Designing a nanobody against an archaeal acylphosphatase

A phenylalanine sits in a loop of the acylphosphatase from Pyrobaculum aerophilum, just ahead of a helix that carries an arginine. This is our target site, and the binder is a nanobody. Nothing here has been measured: all structures and outcomes are computed.

Target: MEMARAHVFIRGKVQGVFFRQSMKEVAMRNGVKGWVRNRSDGKTVEAVLEGPRDAVMKVLEWARIGPPGARVEDIEVQWEEYKGEFKDFKILPTV

Starting binder: QVQLVESGGGLVQAGGSLRLSCAASGFIFRIEDMGWYRQAPGKEREFVAAIRWSDGSTYYADSVKGRFTISRDNAKNTVYLQMNSLKPEDTAVYYCAVEALDSRNLEEVKFYWGQGTQVTVSS

Co-folded model of the target and the binder:
Amino acid sequence: MEMARAHVFIRGKVQGVFFRQSMKEVAMRNGVKGWVRNRSDGKTVEAVLEGPRDAVMKVLEWARIGPPGARVEDIEVQWEEYKGEFKDFKILPTV
Amino acid sequence: QVQLVESGGGLVQAGGSLRLSCAASGFIFRIEDMGWYRQAPGKEREFVAAIRWSDGSTYYADSVKGRFTISRDNAKNTVYLQMNSLKPEDTAVYYCAVEALDSRNLEEVKFYWGQGTQVTVSS
Repeated sequence: MEMARAHVFIRGKVQGVFFRQSMKEVAMRNGVKGWVRNRSDGKTVEAVLEGPRDAVMKVLEWARIGPPGARVEDIEVQWEEYKGEFKDFKILPTV
Repeated sequence: QVQLVESGGGLVQAGGSLRLSCAASGFIFRIEDMGWYRQAPGKEREFVAAIRWSDGSTYYADSVKGRFTISRDNAKNTVYLQMNSLKPEDTAVYYCAVEALDSRNLEEVKFYWGQGTQVTVSS
């Protein structure tokens, strides 16, 4: 099983629509760990996703659409070396 | 603990209006987002409307845009949902939801939602 780590920036009308909570639910359902947070620019959701590569890809697939109410305009994925550093998936405070 | 109390639901004829209220209370350090979901019998919950607390921006599901208006009283940690031109398909339990930093744990934003209030729209 290939493990993967993605550092993700999702841009658009993606804040204020419970995007972070929705991503947490999708990530947990797929066994993906890491975190998600809003950026203070008002238009970016940032996440780090770790898990089996296929599972991470499923979360990214969902993220291209987002929850109802979101309009995802851009998604940037930076693939990184898997570290296995997370025990769960958390929503972090806005930065 | 954060608690949400919804009110304002009821029975109304199609074309009518209702106004829902939800107050958040408890150990709240900072609200990030607050709004409404709904769930009809046998269906998945769906997003209705929300306010981003930092700047008051509003967001709506396409199915309610133009008919529903979300607003807030920032000082009272309260949101309102004005529902106009109601249709039978708006029948659902309406749940208030909030994403907030609990004052007892500032490391993680937590999601809370209430017990719900029934809205029934008769044809």

Numbering runs sequentially along each chain, with no antibody scheme. At the start, binder residues Tyr37, Phe47, Ala50, Ala97, Glu99 and Phe111 surround target Phe18, while Glu32, Asp33 and Glu99 form salt bridges with target Arg20. Each design modifies the baseline, the best binder so far.

Introduced together, Gly35→Arg, Arg52→Lys, Leu106→Ile and Phe111→Leu are a large setback for predicted binding. Arg35, in CDR1, presses on target Phe18 but brings a positive charge near target Arg20, a plausible source of repulsion. Lys52, in CDR2, keeps the hydrogen bond to target Gln15 and loses the one to target Gly42. The CDR3 substitutions retain their contacts, while framework Phe47 leaves target Val17 and Phe18.

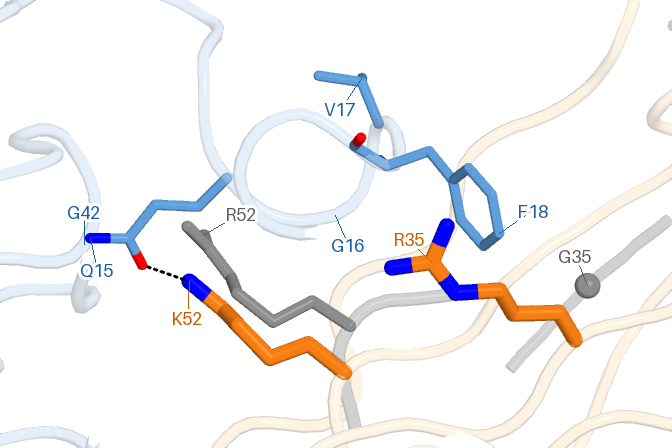
Arg52→Lys and Gly35→Arg near target Gln15, Phe18 and Gly42, with old side chains gray, new ones orange and target residues blue. These views use one predicted model apiece and draw its polar contacts as dashes; the text goes by what most predictions agree on, which may be fewer bonds.

After Asp33→Glu, Ala50→Tyr, Tyr59→Arg and Val109→Gly, predicted binding is far worse than the baseline's. No reliable docking emerges, so only the old contacts guide us. Tyrosine may be too large for Ala50's place against target Phe18, and glycine removes the side chain that rested on target Ile91.

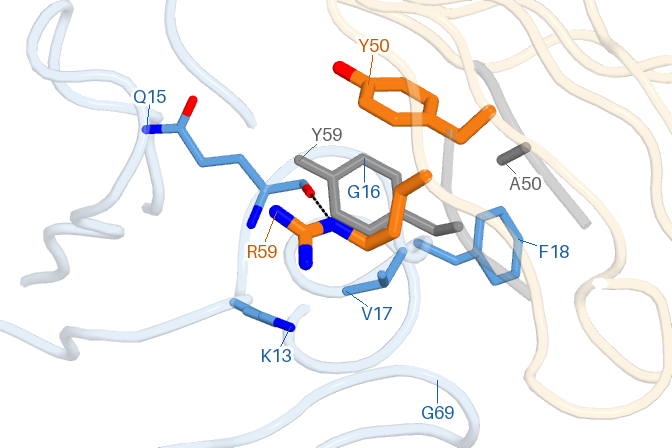
Tyr59→Arg and Ala50→Tyr beside target Gln15, Gly16, Val17 and Phe18.

The binder with Gly35→Arg, Tyr59→Met, Leu101→Arg and Glu108→Arg is predicted to grip far less tightly. Its position on the target is uncertain. Glu108 had paired with target Lys24 and lain against target Lys90, so a positive charge there probably fits poorly, though any of the substitutions could contribute.

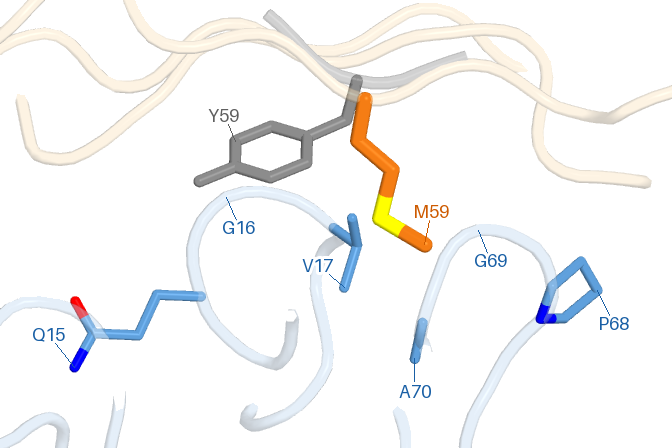
Tyr59→Met laid onto the earlier pose, near target Gln15, Gly16 and Val17.

Judged against the baseline, the Arg52→Ser variant's modelled hold is about the same. The short serine gives up the hydrogen bonds to target Gln15 and Gly42, and binder Arg45 loses its salt bridge to target Glu25. These polar contacts appear dispensable here, and the baseline stays.

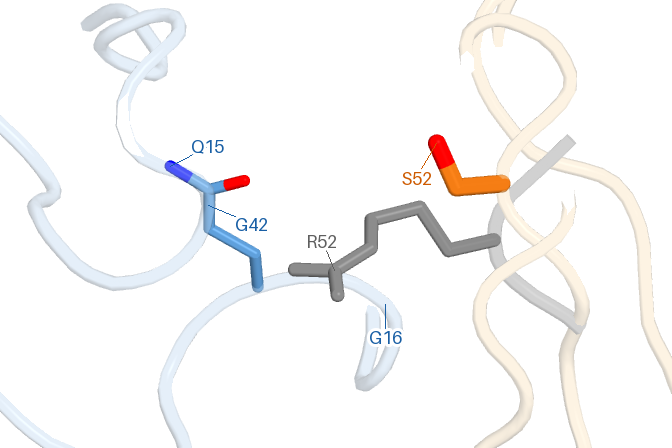
Arg52→Ser with target Gln15, Gly16 and Gly42.

Let's talk about Val109→Phe. It badly hurts predicted binding, leaving no dependable pose. Val109, in CDR3, makes a backbone hydrogen bond with Ile91 on a target strand and nestles against that residue. Valine is compact and favors strand geometry, and a bulky ring may keep the backbones from meeting.

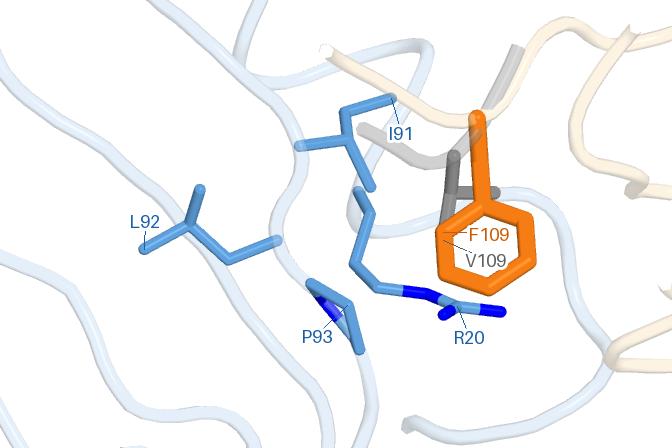
Val109→Phe near target Ile91, Leu92 and Pro93.

Gly35→Lys, Leu101→Asp, Leu106→Ser and Val109→Lys yield a binder expected to grip far less firmly. The model cannot place it with confidence. Leu101, Leu106 and Val109 had offered nonpolar surface to target Ile91 and Pro93, and charged or polar replacements probably suit that patch poorly.

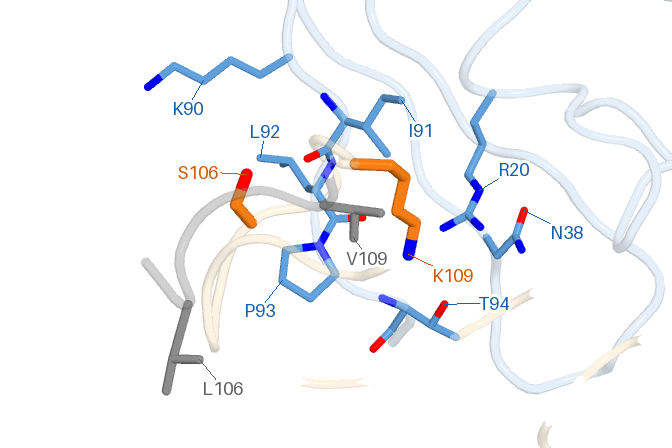
Val109→Lys and Leu106→Ser laid onto the earlier pose, near target Ile91, Leu92 and Pro93.

Introduced into CDR3, Leu101→Ile improves predicted binding. Isoleucine sits on target Pro93 as leucine did, and binder Val109 now reaches that proline too, although Glu108 loses its salt bridge to target Lys24. Branching closer to the backbone may tighten the local packing. This design becomes the baseline.

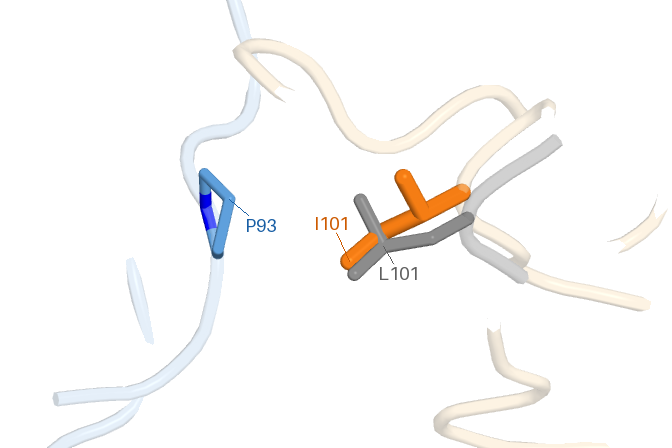
Leu101→Ile beside target Pro93.

With Ala50→Gln, Glu99→Gln, Glu107→Ile and Glu108→Val, computed binding falls far below the baseline's, and no clear pose is found. Glu99, in CDR3, had touched target Phe18, paired with target Arg20 and hydrogen-bonded to the backbone of target Gln21. Glutamine keeps the shape but lacks the charge, a likely though unisolated cost.

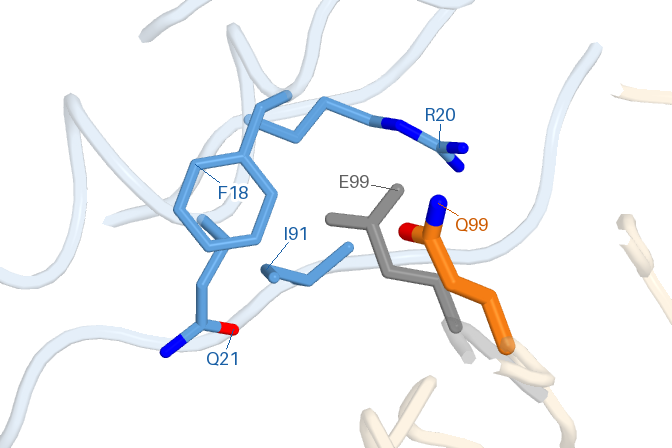
Glu99→Gln among target Phe18, Arg20 and Gln21.

The form carrying Asp55→Gly, Leu106→Pro and Glu107→Arg is predicted to grip less tightly. Position 55, in CDR2, has no lasting contact before or after, and the other two only graze the target around Pro93. Binder Glu108 even regains its salt bridge to target Lys24, so the contacts leave the decline unexplained.

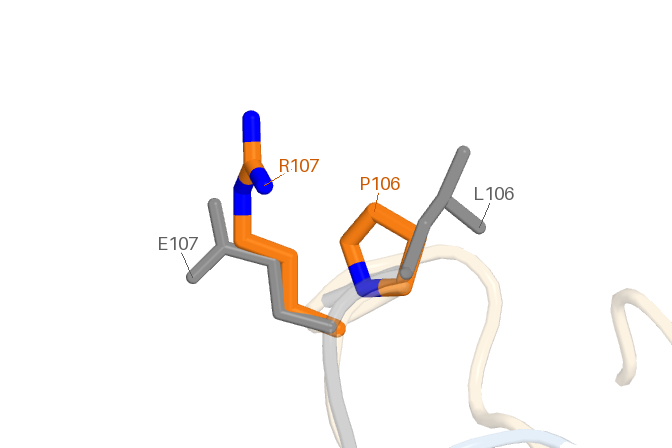
Glu107→Arg and Leu106→Pro, with no target residue close enough to draw.

With Asp55→Gly alone, the modelled hold is looser than the baseline's. Neither residue steadily touches the target, and binder Arg52 gains packing against target Gln15. Contacts offer no explanation, but this substitution could account for the previous decline.

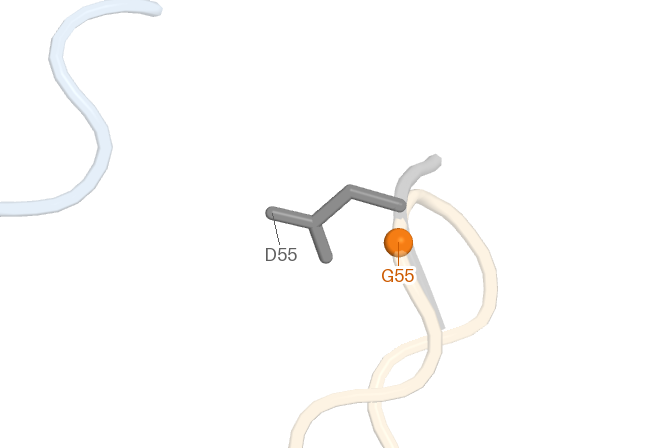
Asp55→Gly, with no target residue near enough to show.

Consider Arg30→Met, Asp33→Ser, Gly35→Arg and Tyr59→Val. Together they severely hurt predicted binding, and the pose is unresolved. Serine cannot reproduce Asp33's salt bridge with target Arg20, and Arg35 again puts positive charge in that neighborhood, so CDR1 may no longer complement the site.

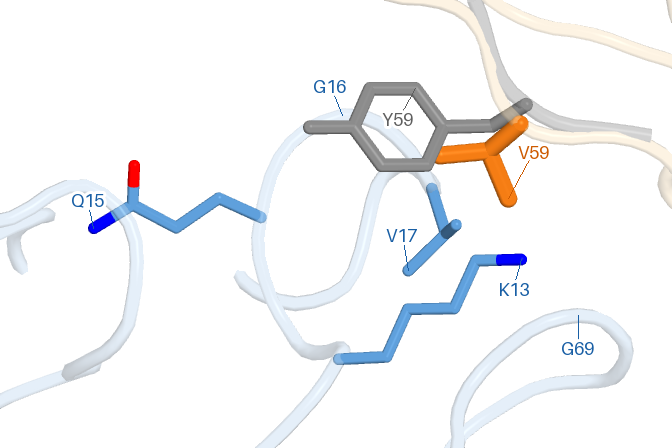
Tyr59→Val laid onto the earlier pose, near target Gln15, Gly16 and Val17.

Tyr59→Gly, Leu106→Pro and Glu107→Arg yield a binder predicted to grip more firmly. Tyr59, in CDR2, had covered target Gln15, Gly16 and Val17, whereas glycine only brushes the area. Binder Thr58 now hydrogen-bonds through its backbone to target Lys13, Asp33 leans on target Phe18, and Glu108 pairs with target Lys90. Removing the ring may let CDR2 settle closer, but Pro106 and Arg107, still peripheral, could share the credit. All three enter the baseline.

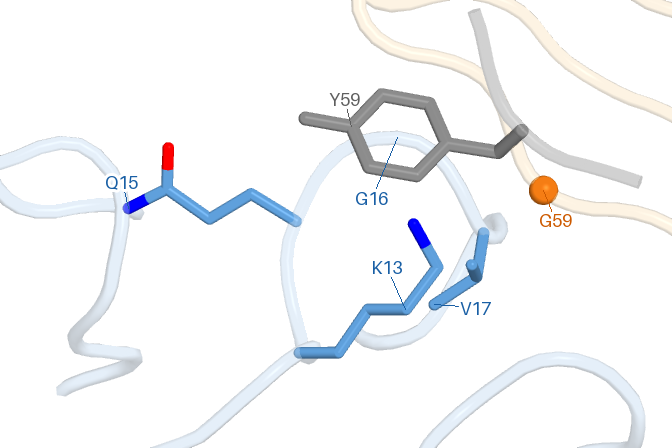
Tyr59→Gly beside target Lys13, Gln15, Gly16 and Val17.

Introduced now, the reversal Ile101→Leu is a roughly neutral change for predicted binding. Leucine still meets target Pro93, though binder Val109 loses touch with it. Isoleucine's earlier advantage seems to depend on the surrounding sequence. The baseline keeps Ile101.

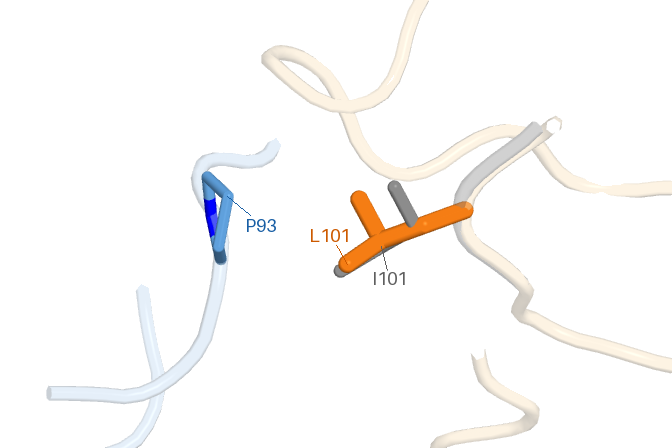
Ile101→Leu against target Pro93.

After Asp33→Met, computed binding is far worse than the baseline's. Methionine stays against target Phe18 and adds contact with target Gly16, but the salt bridge to target Arg20 is gone. This single substitution suggests that nonpolar packing cannot replace the charge pairing.

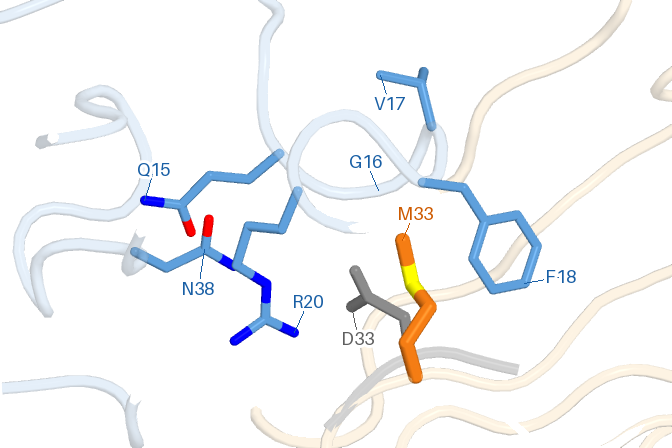
Asp33→Met near target Gly16, Phe18 and Arg20.

The binder with Gly35→Ser, Ile51→Asp, Gly59→Leu and Arg107→His is expected to grip far less tightly. Ser35 skims target Gly16 where glycine skimmed target Phe18, and Asp51 has no stable contact. Binder Asp33 moves off target Phe18 toward Gly16 and Asn38, and binder Phe47 loses target Phe18 and Pro68. Together the changes seem to disturb the enclosure around the phenylalanine.

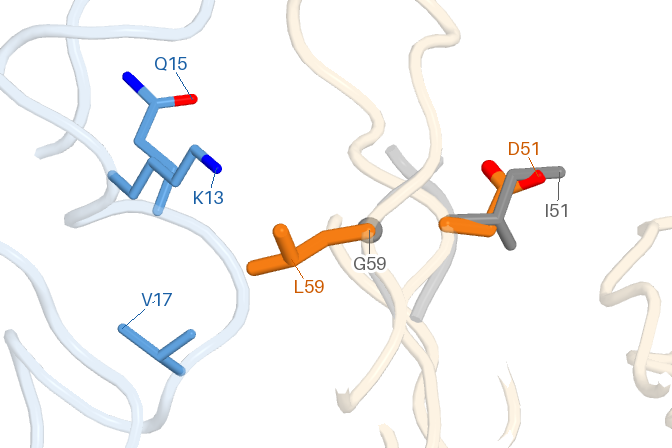
Gly59→Leu and Ile51→Asp, with the old binder laid onto the new pose, near target Lys13, Gln15 and Val17.

Judged against the baseline, the variant with Asp55→Gly, Ser57→Asp, Ser103→Pro and Lys110→Thr has a firmer predicted hold. Only Asp57 reaches the target, lightly, at Gly16. Binder Val109 adds contact with target Leu92, and Arg52 trades its hydrogen bond to target Gln15 for packing. The gain may come indirectly from loop shape or charge, and it includes Gly55, which was unfavorable alone in an earlier baseline. All four carry forward.

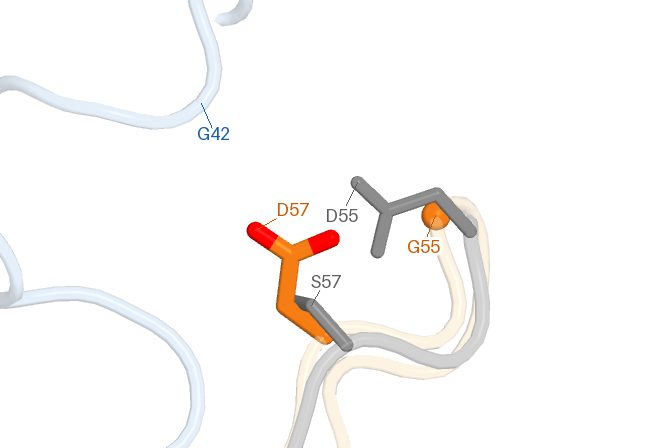
Ser57→Asp and Asp55→Gly near target Gly42.

Let's turn to Asp33→Leu, Arg52→Tyr and Ile101→Val. They greatly hurt predicted binding. Like methionine, Leu33 contacts target Gly16 and Phe18 but cannot pair with target Arg20, probably a major cost. Tyr52 swaps packing on target Gln15 for a hydrogen bond to target Thr94, and the shorter Val101 falls away from target Pro93.

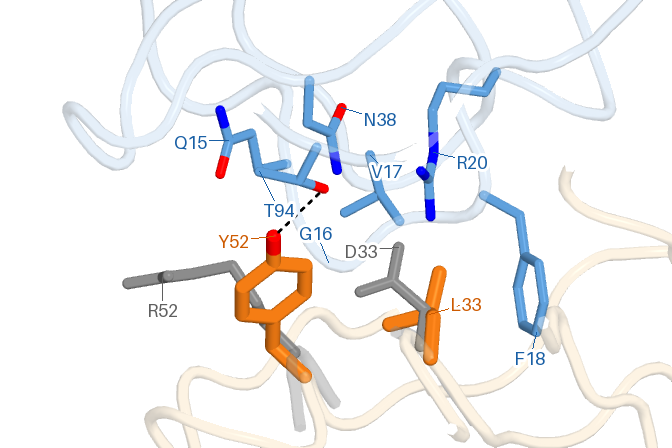
Asp33→Leu and Arg52→Tyr near target Gln15, Phe18, Arg20 and Thr94.

The best design carries Asp55→Gly, Ser57→Asp, Tyr59→Gly, Leu101→Ile, Ser103→Pro, Leu106→Pro, Glu107→Arg and Lys110→Thr. It is predicted to bind far better than the start, with a confidently modelled interface.

Final binder: QVQLVESGGGLVQAGGSLRLSCAASGFIFRIEDMGWYRQAPGKEREFVAAIRWSGGDTGYADSVKGRFTISRDNAKNTVYLQMNSLKPEDTAVYYCAVEAIDPRNPREVTFYWGQGTQVTVSS

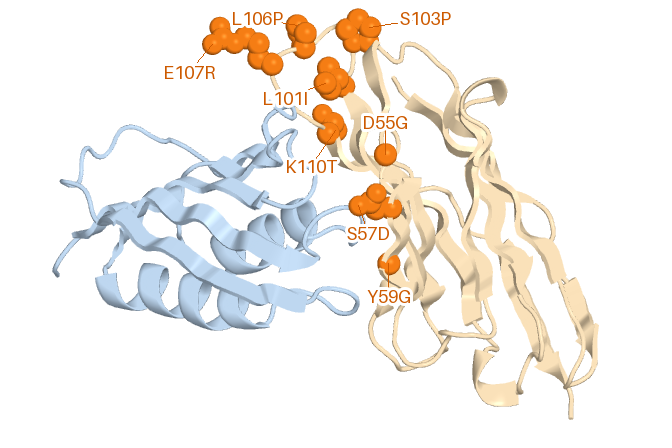
The final complex, with the target pale blue, the binder pale orange and side chains that differ from the start as orange spheres.

The predictions favor a binder that wraps target Phe18 with aromatic residues at 37, 47 and 111 and small alanines at 50 and 97. Target Arg20 calls for acidic partners: Glu32, Glu99 and, on the most direct evidence, Asp33. Along target Ile91 to Pro93, they favor compact nonpolar side chains, with valine at binder position 109 and isoleucine or leucine at 101. Glycine at 59 accompanies a useful-looking backbone contact with target Lys13, while Arg52's hydrogen bonds seem optional.

The predictions argue against removing the charge at binder position 33 or putting a bulky ring at 109. They also discourage any side chain at 35 and charges against the target's Pro93 patch, although those changes appear only alongside others.